# Tuning a minibinder against a Burkholderiales transposase family protein

The target is a transposase family protein from Burkholderiales, possibly just one domain of it. Its site is largely hydrophobic, made of an N-terminal helix and neighbouring strands and loops.

Target sequence: MILSTEALFTAALGLQSPWQVKHVELDTAKHRIDFDVQCNAKRLSCPHCGHADQGVHDRISKSWRHLDFIQSEAWLHADGPRVDGTACGKTTLVPAPGATAGSG

Starting minibinder, 82 residues: NRFQRKMMGIAMIAFLLRKDGEYKMAKEFKKRMLNSMGNLRKMLKVLKEFEKKFKKLKGKYAKLILLTVKNFIKDVKEEIAQ

Structure prediction before any mutation:
Amino acid sequence: MILSTEALFTAALGLQSPWQVKHVELDTAKHRIDFDVQCNAKRLSCPHCGHADQGVHDRISKSWRHLDFIQSEAWLHADGPRVDGTACGKTTLVPAPGATAGSG
Amino acid sequence: NRFQRKMMGIAMIAFLLRKDGEYKMAKEFKKRMLNSMGNLRKMLKVLKEFEKKFKKLKGKYAKLILLTVKNFIKDVKEEIAQ
């Protein structure tokens, strides 16, 4: 089986399931590449209390810079899910990949 | 890390090829490169074969594709030499 180009970019950016590259835009004149990243899981662990299979309340748009490639600024854009924690009673944003600055 | 850099190089070349309408070549490049993961000399051979093909490209991104594969070849050669 041959991986899609989006799957290759997902691996190249160090993204792990359920996060994946959805779309790529390249603008060579502006020296910019933009990756749209999505989290496809309908149920996630609550980041605050750790309970699994929590529902998604809403999503918040986030953008962050990645290391440059092909002399272009690389930016990631995601609608990050907030989950409703049934045990803690809190609505908590699931951290986007690289939210702590720099992919590893 | 070297894995991510290789994956980025493969992804960008395949992406640019597709932007220029070279869908068959993009698919074959991905297949050959992924099959060469873990064997640097095999990977270098595949890259050099595709460099020859890329020199003949005429699309909007042809020069960028060629530059990218040349940089990829340089990186692989340096890794072999270590």

Binder helix 1 lies against target L8, F9 and A12, reaching out to the target's strand residue L26 and loop residues F69 and I70. Helix 2 covers target I2 and L3, while helix 4 meets target I70.

All structures here are computed, and each change in binding reflects how a structure prediction model rates that variant's interface, not a measurement. Swaps always refer to the binder, and each candidate is built on the running best, initially the starting design.

## 1. Q4I and M7N

In helix 1, binder Q4 rests on target A12, and M7 on target L8, A11 and A12. Predicted binding is sharply reduced, and the binder cannot be placed reliably. A short, polar asparagine probably suits that nonpolar patch poorly, though either swap could be responsible.

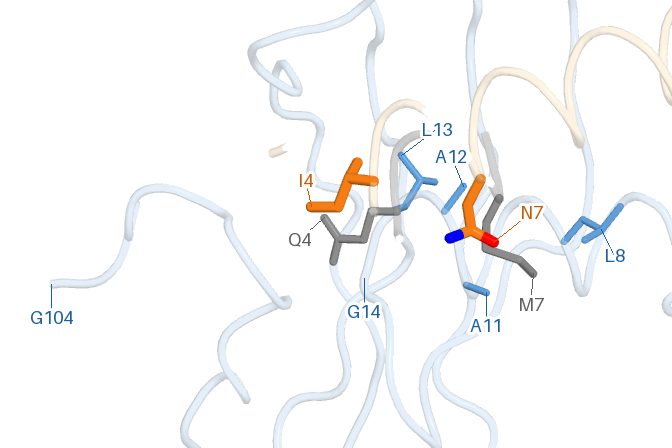
M7N and Q4I near target L8, A11, A12, L13 and G14, with old side chains gray, new ones orange and target residues blue. Each close-up shows one of several predicted models, with close polar atoms joined by dashes; the text goes by what most predictions agree on, which may be fewer bonds.

## 2. M7E

This swap changes only binder M7, the methionine covering target L8, A11 and A12. The candidate underperforms badly in silico, with no dependable binding mode. The likely cost is putting a charge against side chains that cannot compensate for its lost hydration.

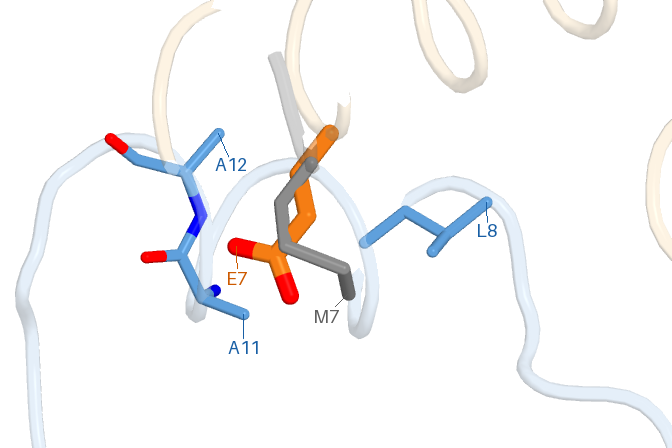
M7E beside target L8, A11 and A12.

## 3. I10A and L64I

Binder I10 in helix 1 grazes target L8, and L64 in helix 4 leans on target I70. Together the swaps greatly reduce predicted binding. The pose becomes uncertain; alanine may remove helix packing, or the beta-branched isoleucine may fit poorly.

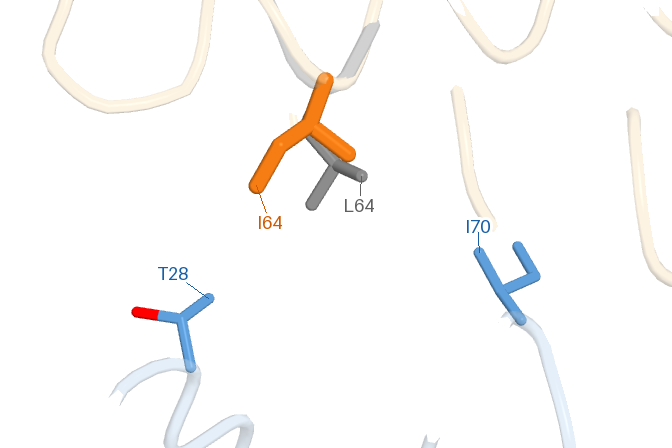
L64I with target T28 and I70.

## 4. I10A and A14L

Binder I10 and A14, a helical turn apart, only brush target L8 and T5, respectively. Predicted binding is again much reduced, leaving no trustworthy contacts to read. Sharing I10A with candidate 3 makes that swap a suspect, but crowding by the larger leucine is also possible.

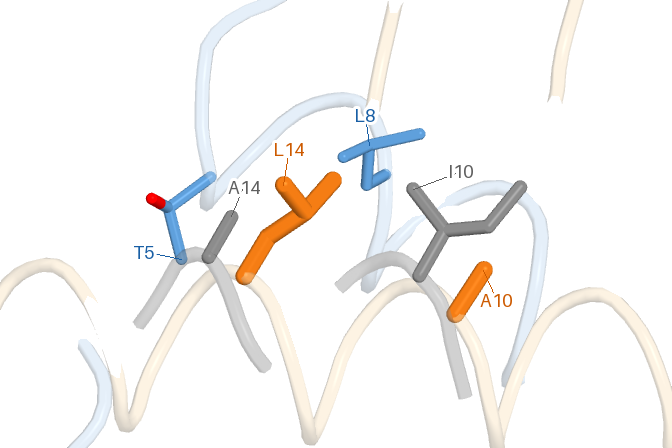
A14L and I10A near target T5 and L8.

## 5. L34F

From helix 2, binder L34 sits against target L3 and L8. With phenylalanine, predicted binding is essentially unchanged, so leucine stays. The ring reaches the same residues, suggesting that extra hydrophobic bulk is tolerated but adds little.

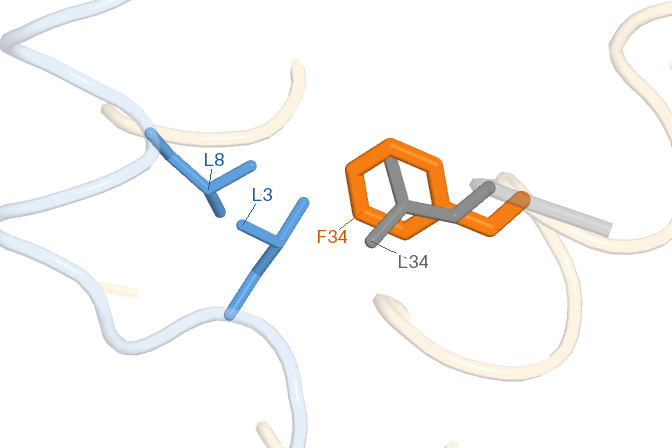
L34F beside target L3 and L8.

## 6. N71R

Binder N71, in helix 4, has no consistent target contact. The arginine candidate outperforms the starting design in silico and becomes the running best. R71 now lies against target I70, probably because its long aliphatic stem reaches a surface that asparagine cannot, while its charged tip can stay hydrated.

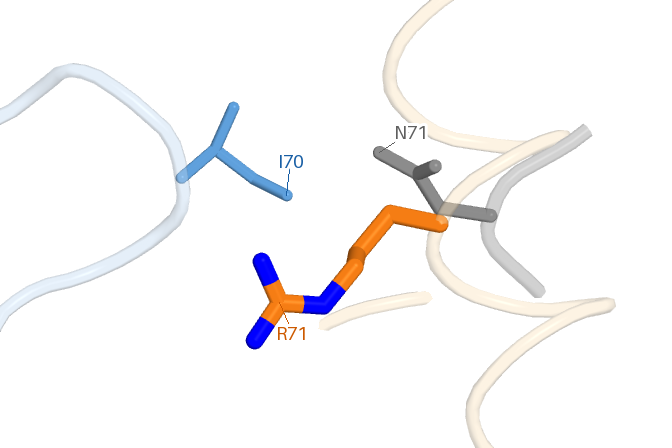
N71R with target I70.

## 7. I10F and T68M

Binder I10 skims target L8, while T68 in helix 4 contacts target F69. This pair underperforms the running best in silico by a wide margin. No reliable complex emerges. Both swaps add bulk, so crowding is plausible, but this candidate cannot separate them.

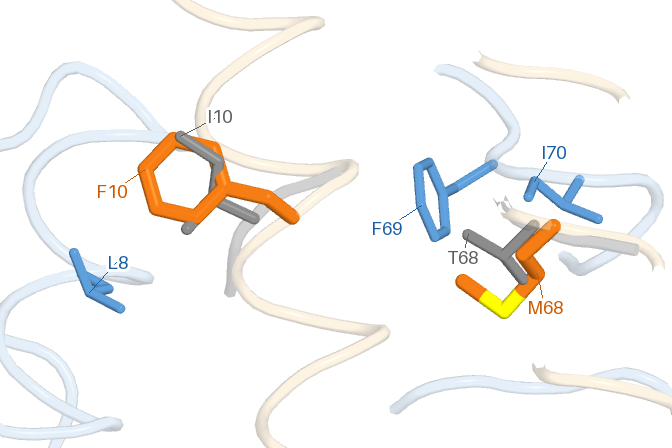
T68M and I10F with target L8, F69 and I70.

## 8. A11G and E51K

Binder A11 nestles against target L8 and F9, whereas E51 in helix 3 has no lasting target partner. Predicted binding stays about level, and neither swap is kept. G11 only grazes target T5, L8 and F9, and K51 remains unengaged. Binder I10 and L34 gain contacts with target L8 and L3, respectively, perhaps offsetting the missing methyl group.

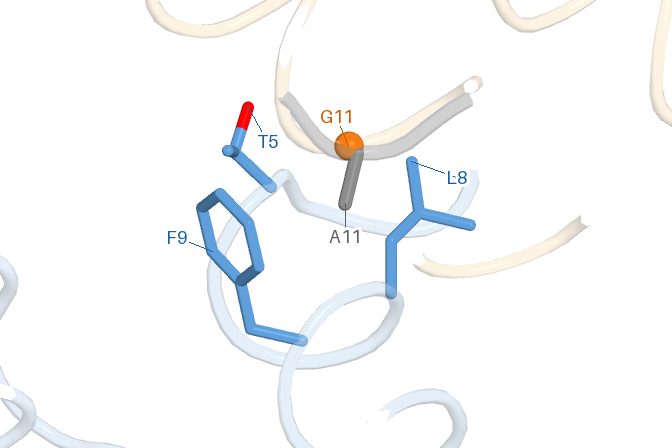
A11G facing target T5, L8 and F9.

## 9. R18M

Late in helix 1, binder R18 makes glancing contact with target T5. Methionine leaves predicted binding much the same and is not adopted. Its contact with T5 is equally faint, so the positive charge seems to contribute little.

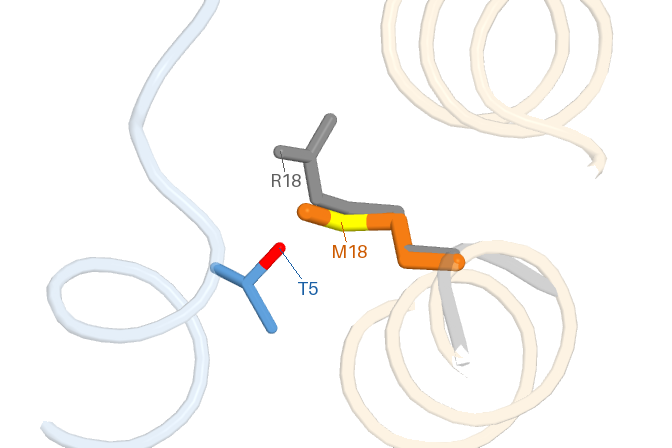
R18M near target T5.

## 10. A11W

The binder's small A11, tucked against target L8 and F9, becomes tryptophan. Predicted binding is severely reduced, with no convincing placement of the binder. Since glycine was tolerated, the simplest inference is a size limit: an indole ring probably cannot fit so close to the target helix.

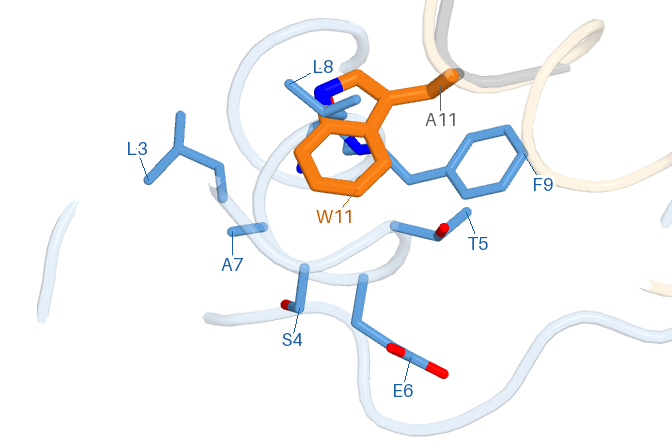
A11W laid onto the earlier design's pose, with target residues L3 through F9.

## 11. L16V

Binder L16, in helix 1, lies just within reach of target L26. The valine candidate roughly ties the running best in silico, and leucine is retained. V16 touches L26 just as lightly, consistent with a peripheral position where shortening costs little.

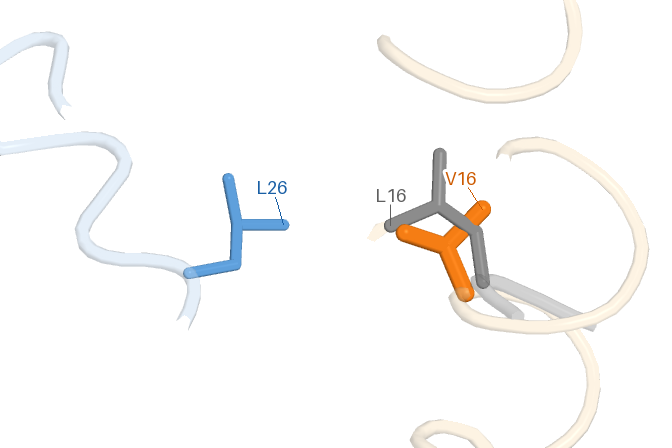
L16V near target L26.

## 12. L16F and L34F

In the running best, binder L16 brushes target L26 and L34 rests on target L8. The double swap strongly underperforms in silico. Yet F16 settles against target L26, F34 meets target L3 and L8, and binder Q4 picks up target G14, so the contacts do not explain the loss. L34F was neutral in the starting design, which points toward L16F or the combination.

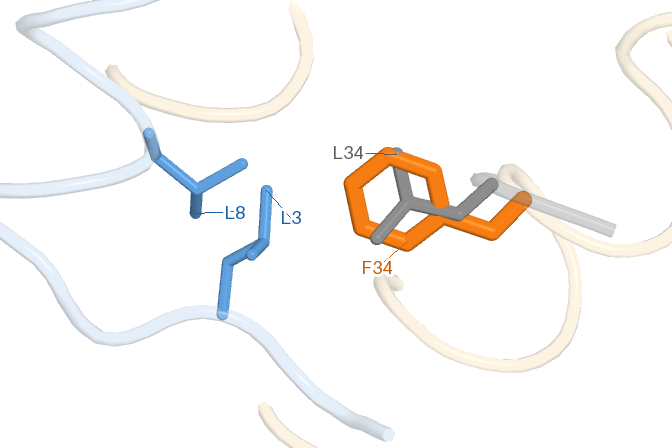
L34F with target L3 and L8.

## 13. M12L

Binder M12 extends from the middle of helix 1 to target F9, I33 and F69. Leucine reduces predicted binding, so methionine stays. L12 trades those partners for target I70, suggesting that this hydrophobic cluster needs the reach and flexibility of an unbranched chain.

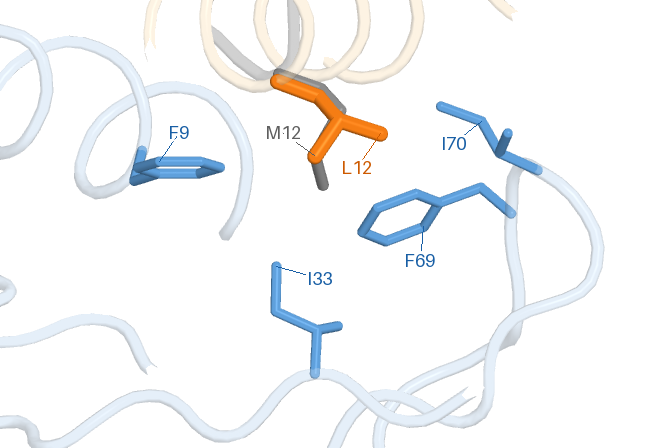
M12L among target F9, I33, F69 and I70.

## 14. Q4M and R18E

At opposite ends of helix 1, binder Q4 contacts target A12 and R18 skims target T5. Predicted binding is improved, and both swaps join N71R in the running best.

M4 covers target A12 and G14, while E18 hydrogen-bonds to target T5. Binder K30 also gains a hydrogen bond to that threonine, and binder F15 loses contact with it. Wider nonpolar coverage and better partners for the hydroxyl could each help, but neither swap is tested alone.

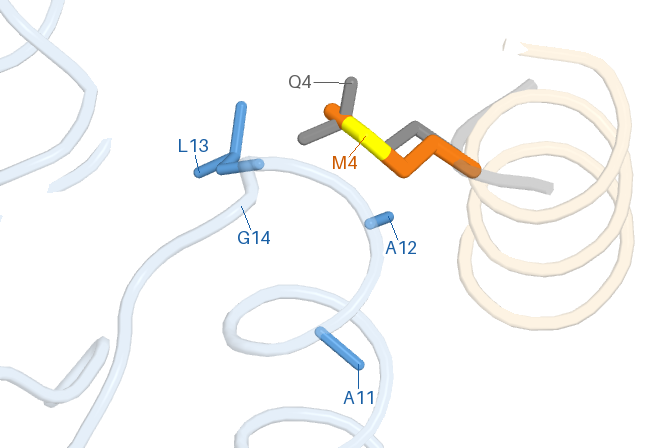
Q4M beside target A11, A12, L13 and G14.

## 15. G9F

Binder G9, in helix 1, has no side chain and no regular target contact. With phenylalanine, the candidate outperforms the running best in silico and replaces it. The ring lies on target I70, and binder R71's contact with that residue, which had lapsed, returns. Binder M7 loses target L8, and M8 loses target F9 and A12. Covering I70 may outweigh those losses, and replacing glycine may also steady the helix.

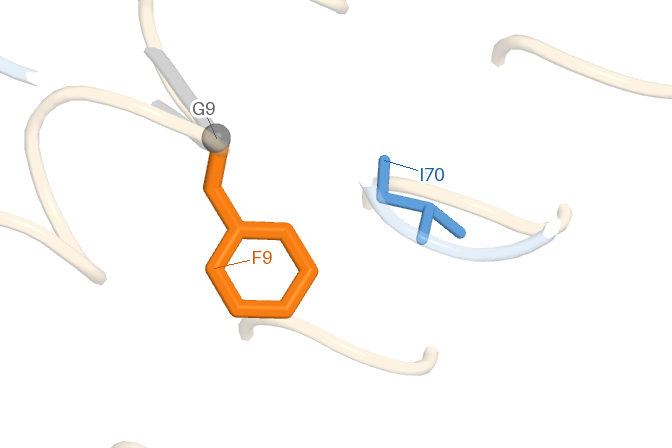
G9F with target I70.

## 16. F15L and E18D

Binder F15 spans target F9, V24 and L26, and E18 hydrogen-bonds to target T5. Shrinking both leaves predicted binding about unchanged, and neither swap carries forward. L15 keeps target F9 and L26, D18 merely brushes T5, and binder L16 closes onto target L26. That new contact may compensate, but neither the ring nor this hydrogen bond appears essential.

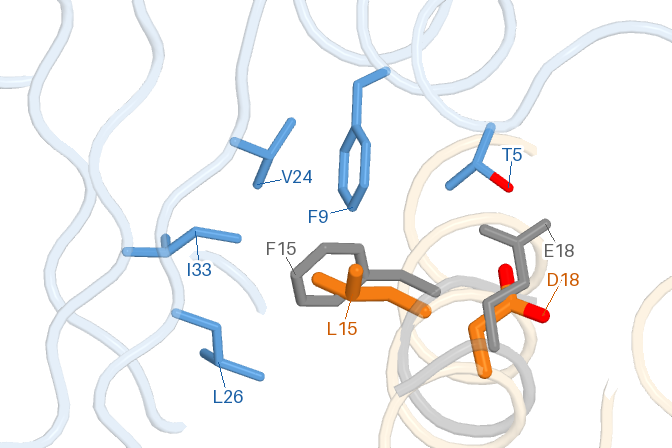
F15L and E18D with target T5, F9, V24, L26 and I33.

## 17. I10F

Binder I10 still only grazes target L8. Phenylalanine performs on a par with it in silico, so isoleucine remains. F10 engages target L8 more fully, and binder M7 and M8 recover the contacts lost in candidate 15. However, binder M8 and M12 leave target I70, and K27 leaves target I2, apparently an even trade. This casts suspicion on T68M in candidate 7, although the background differs.

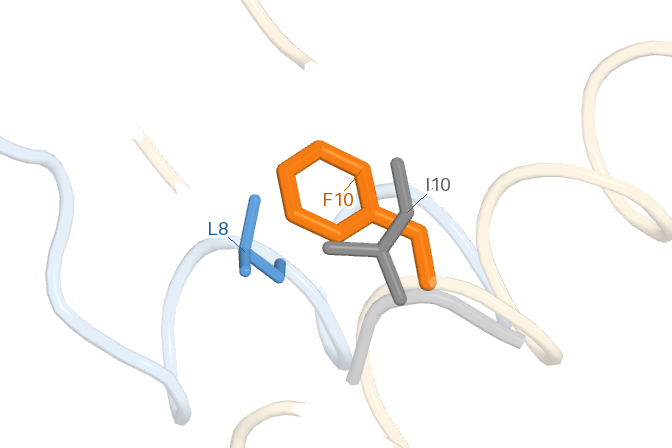
I10F beside target L8.

## 18. D20E

Binder D20, toward the end of helix 1, makes no sustained target contact. Predicted binding is effectively unchanged, and the swap is dropped. E20 finds no partner either, as expected when the same charge moves only slightly outside the interface.

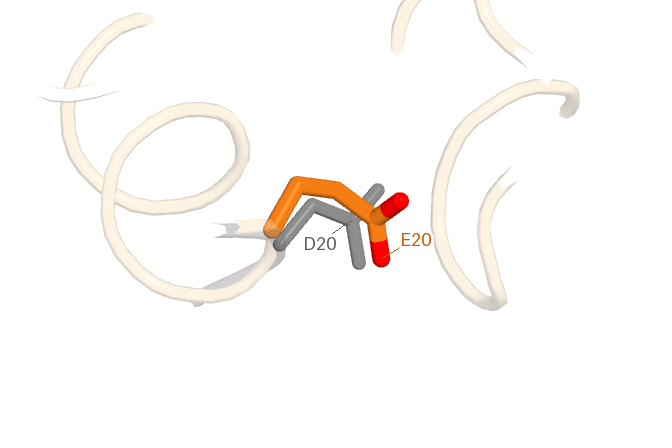
D20E, with no target residue close enough to be drawn.

## 19. F9Y

Binder F9, which rests on target I70, gains a hydroxyl. The candidate is about level with the running best in silico, and phenylalanine stays. Y9 contacts target F69 instead. Binder M7 regains target L8 and M8 regains target F9 and A12, while M8 and M12 lose target I70. Either ring seems able to cover this loop.

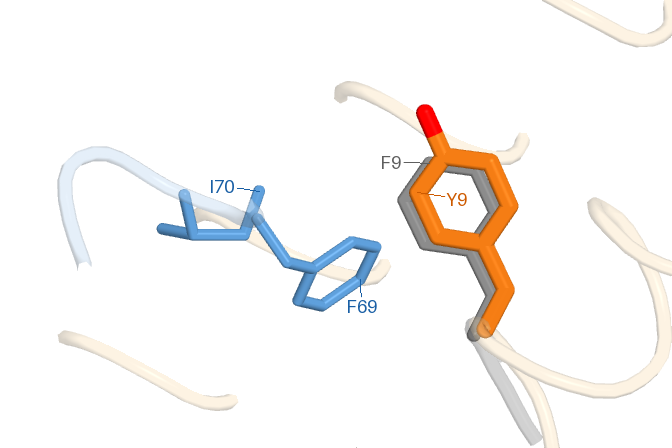
F9Y with target F69 and I70.

## What this target wants from a binder

The overall best is candidate 15, carrying Q4M, G9F, R18E and N71R. Its predicted binding is greatly improved over the start, and its interface is modelled with confidence.

Final sequence: NRFMRKMMFIAMIAFLLEKDGEYKMAKEFKKRMLNSMGNLRKMLKVLKEFEKKFKKLKGKYAKLILLTVKRFIKDVKEEIAQ

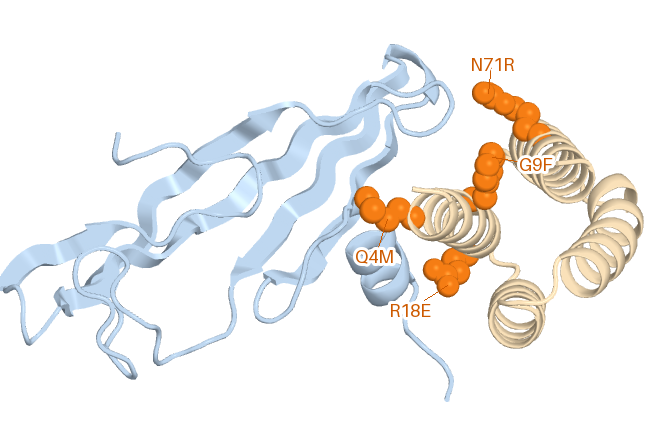
The final complex, with the target pale blue, the binder pale orange and side chains that differ from the start as orange spheres.

The predictions favor a hydrophobic face on binder helix 1, with side chains sized to their surroundings. That means methionine at 7 over target A11 and A12, a small residue at 11 against target L8 and F9, and methionine at 12 reaching target F9, I33, F69 and I70. Position 15 meets target F9 and L26 with either phenylalanine or leucine. On helix 2, K30 hydrogen-bonds to target T5 and the L3 backbone, while L34 covers target L3 and L8.

Around that core, the predictions favor covering the target loop with an aromatic at binder position 9 and an arginine at 71, which reaches target I70 and Q71. Binder M4 and E18 are favored as a pair, with their separate contributions unresolved.

The single swaps to avoid in silico are glutamate at 7, tryptophan at 11 and leucine at 12. The pairs Q4I/M7N, I10A/L64I, I10A/A14L, I10F/T68M and L16F/L34F are also disfavored, and the last shows that added contacts alone do not ensure better predicted binding.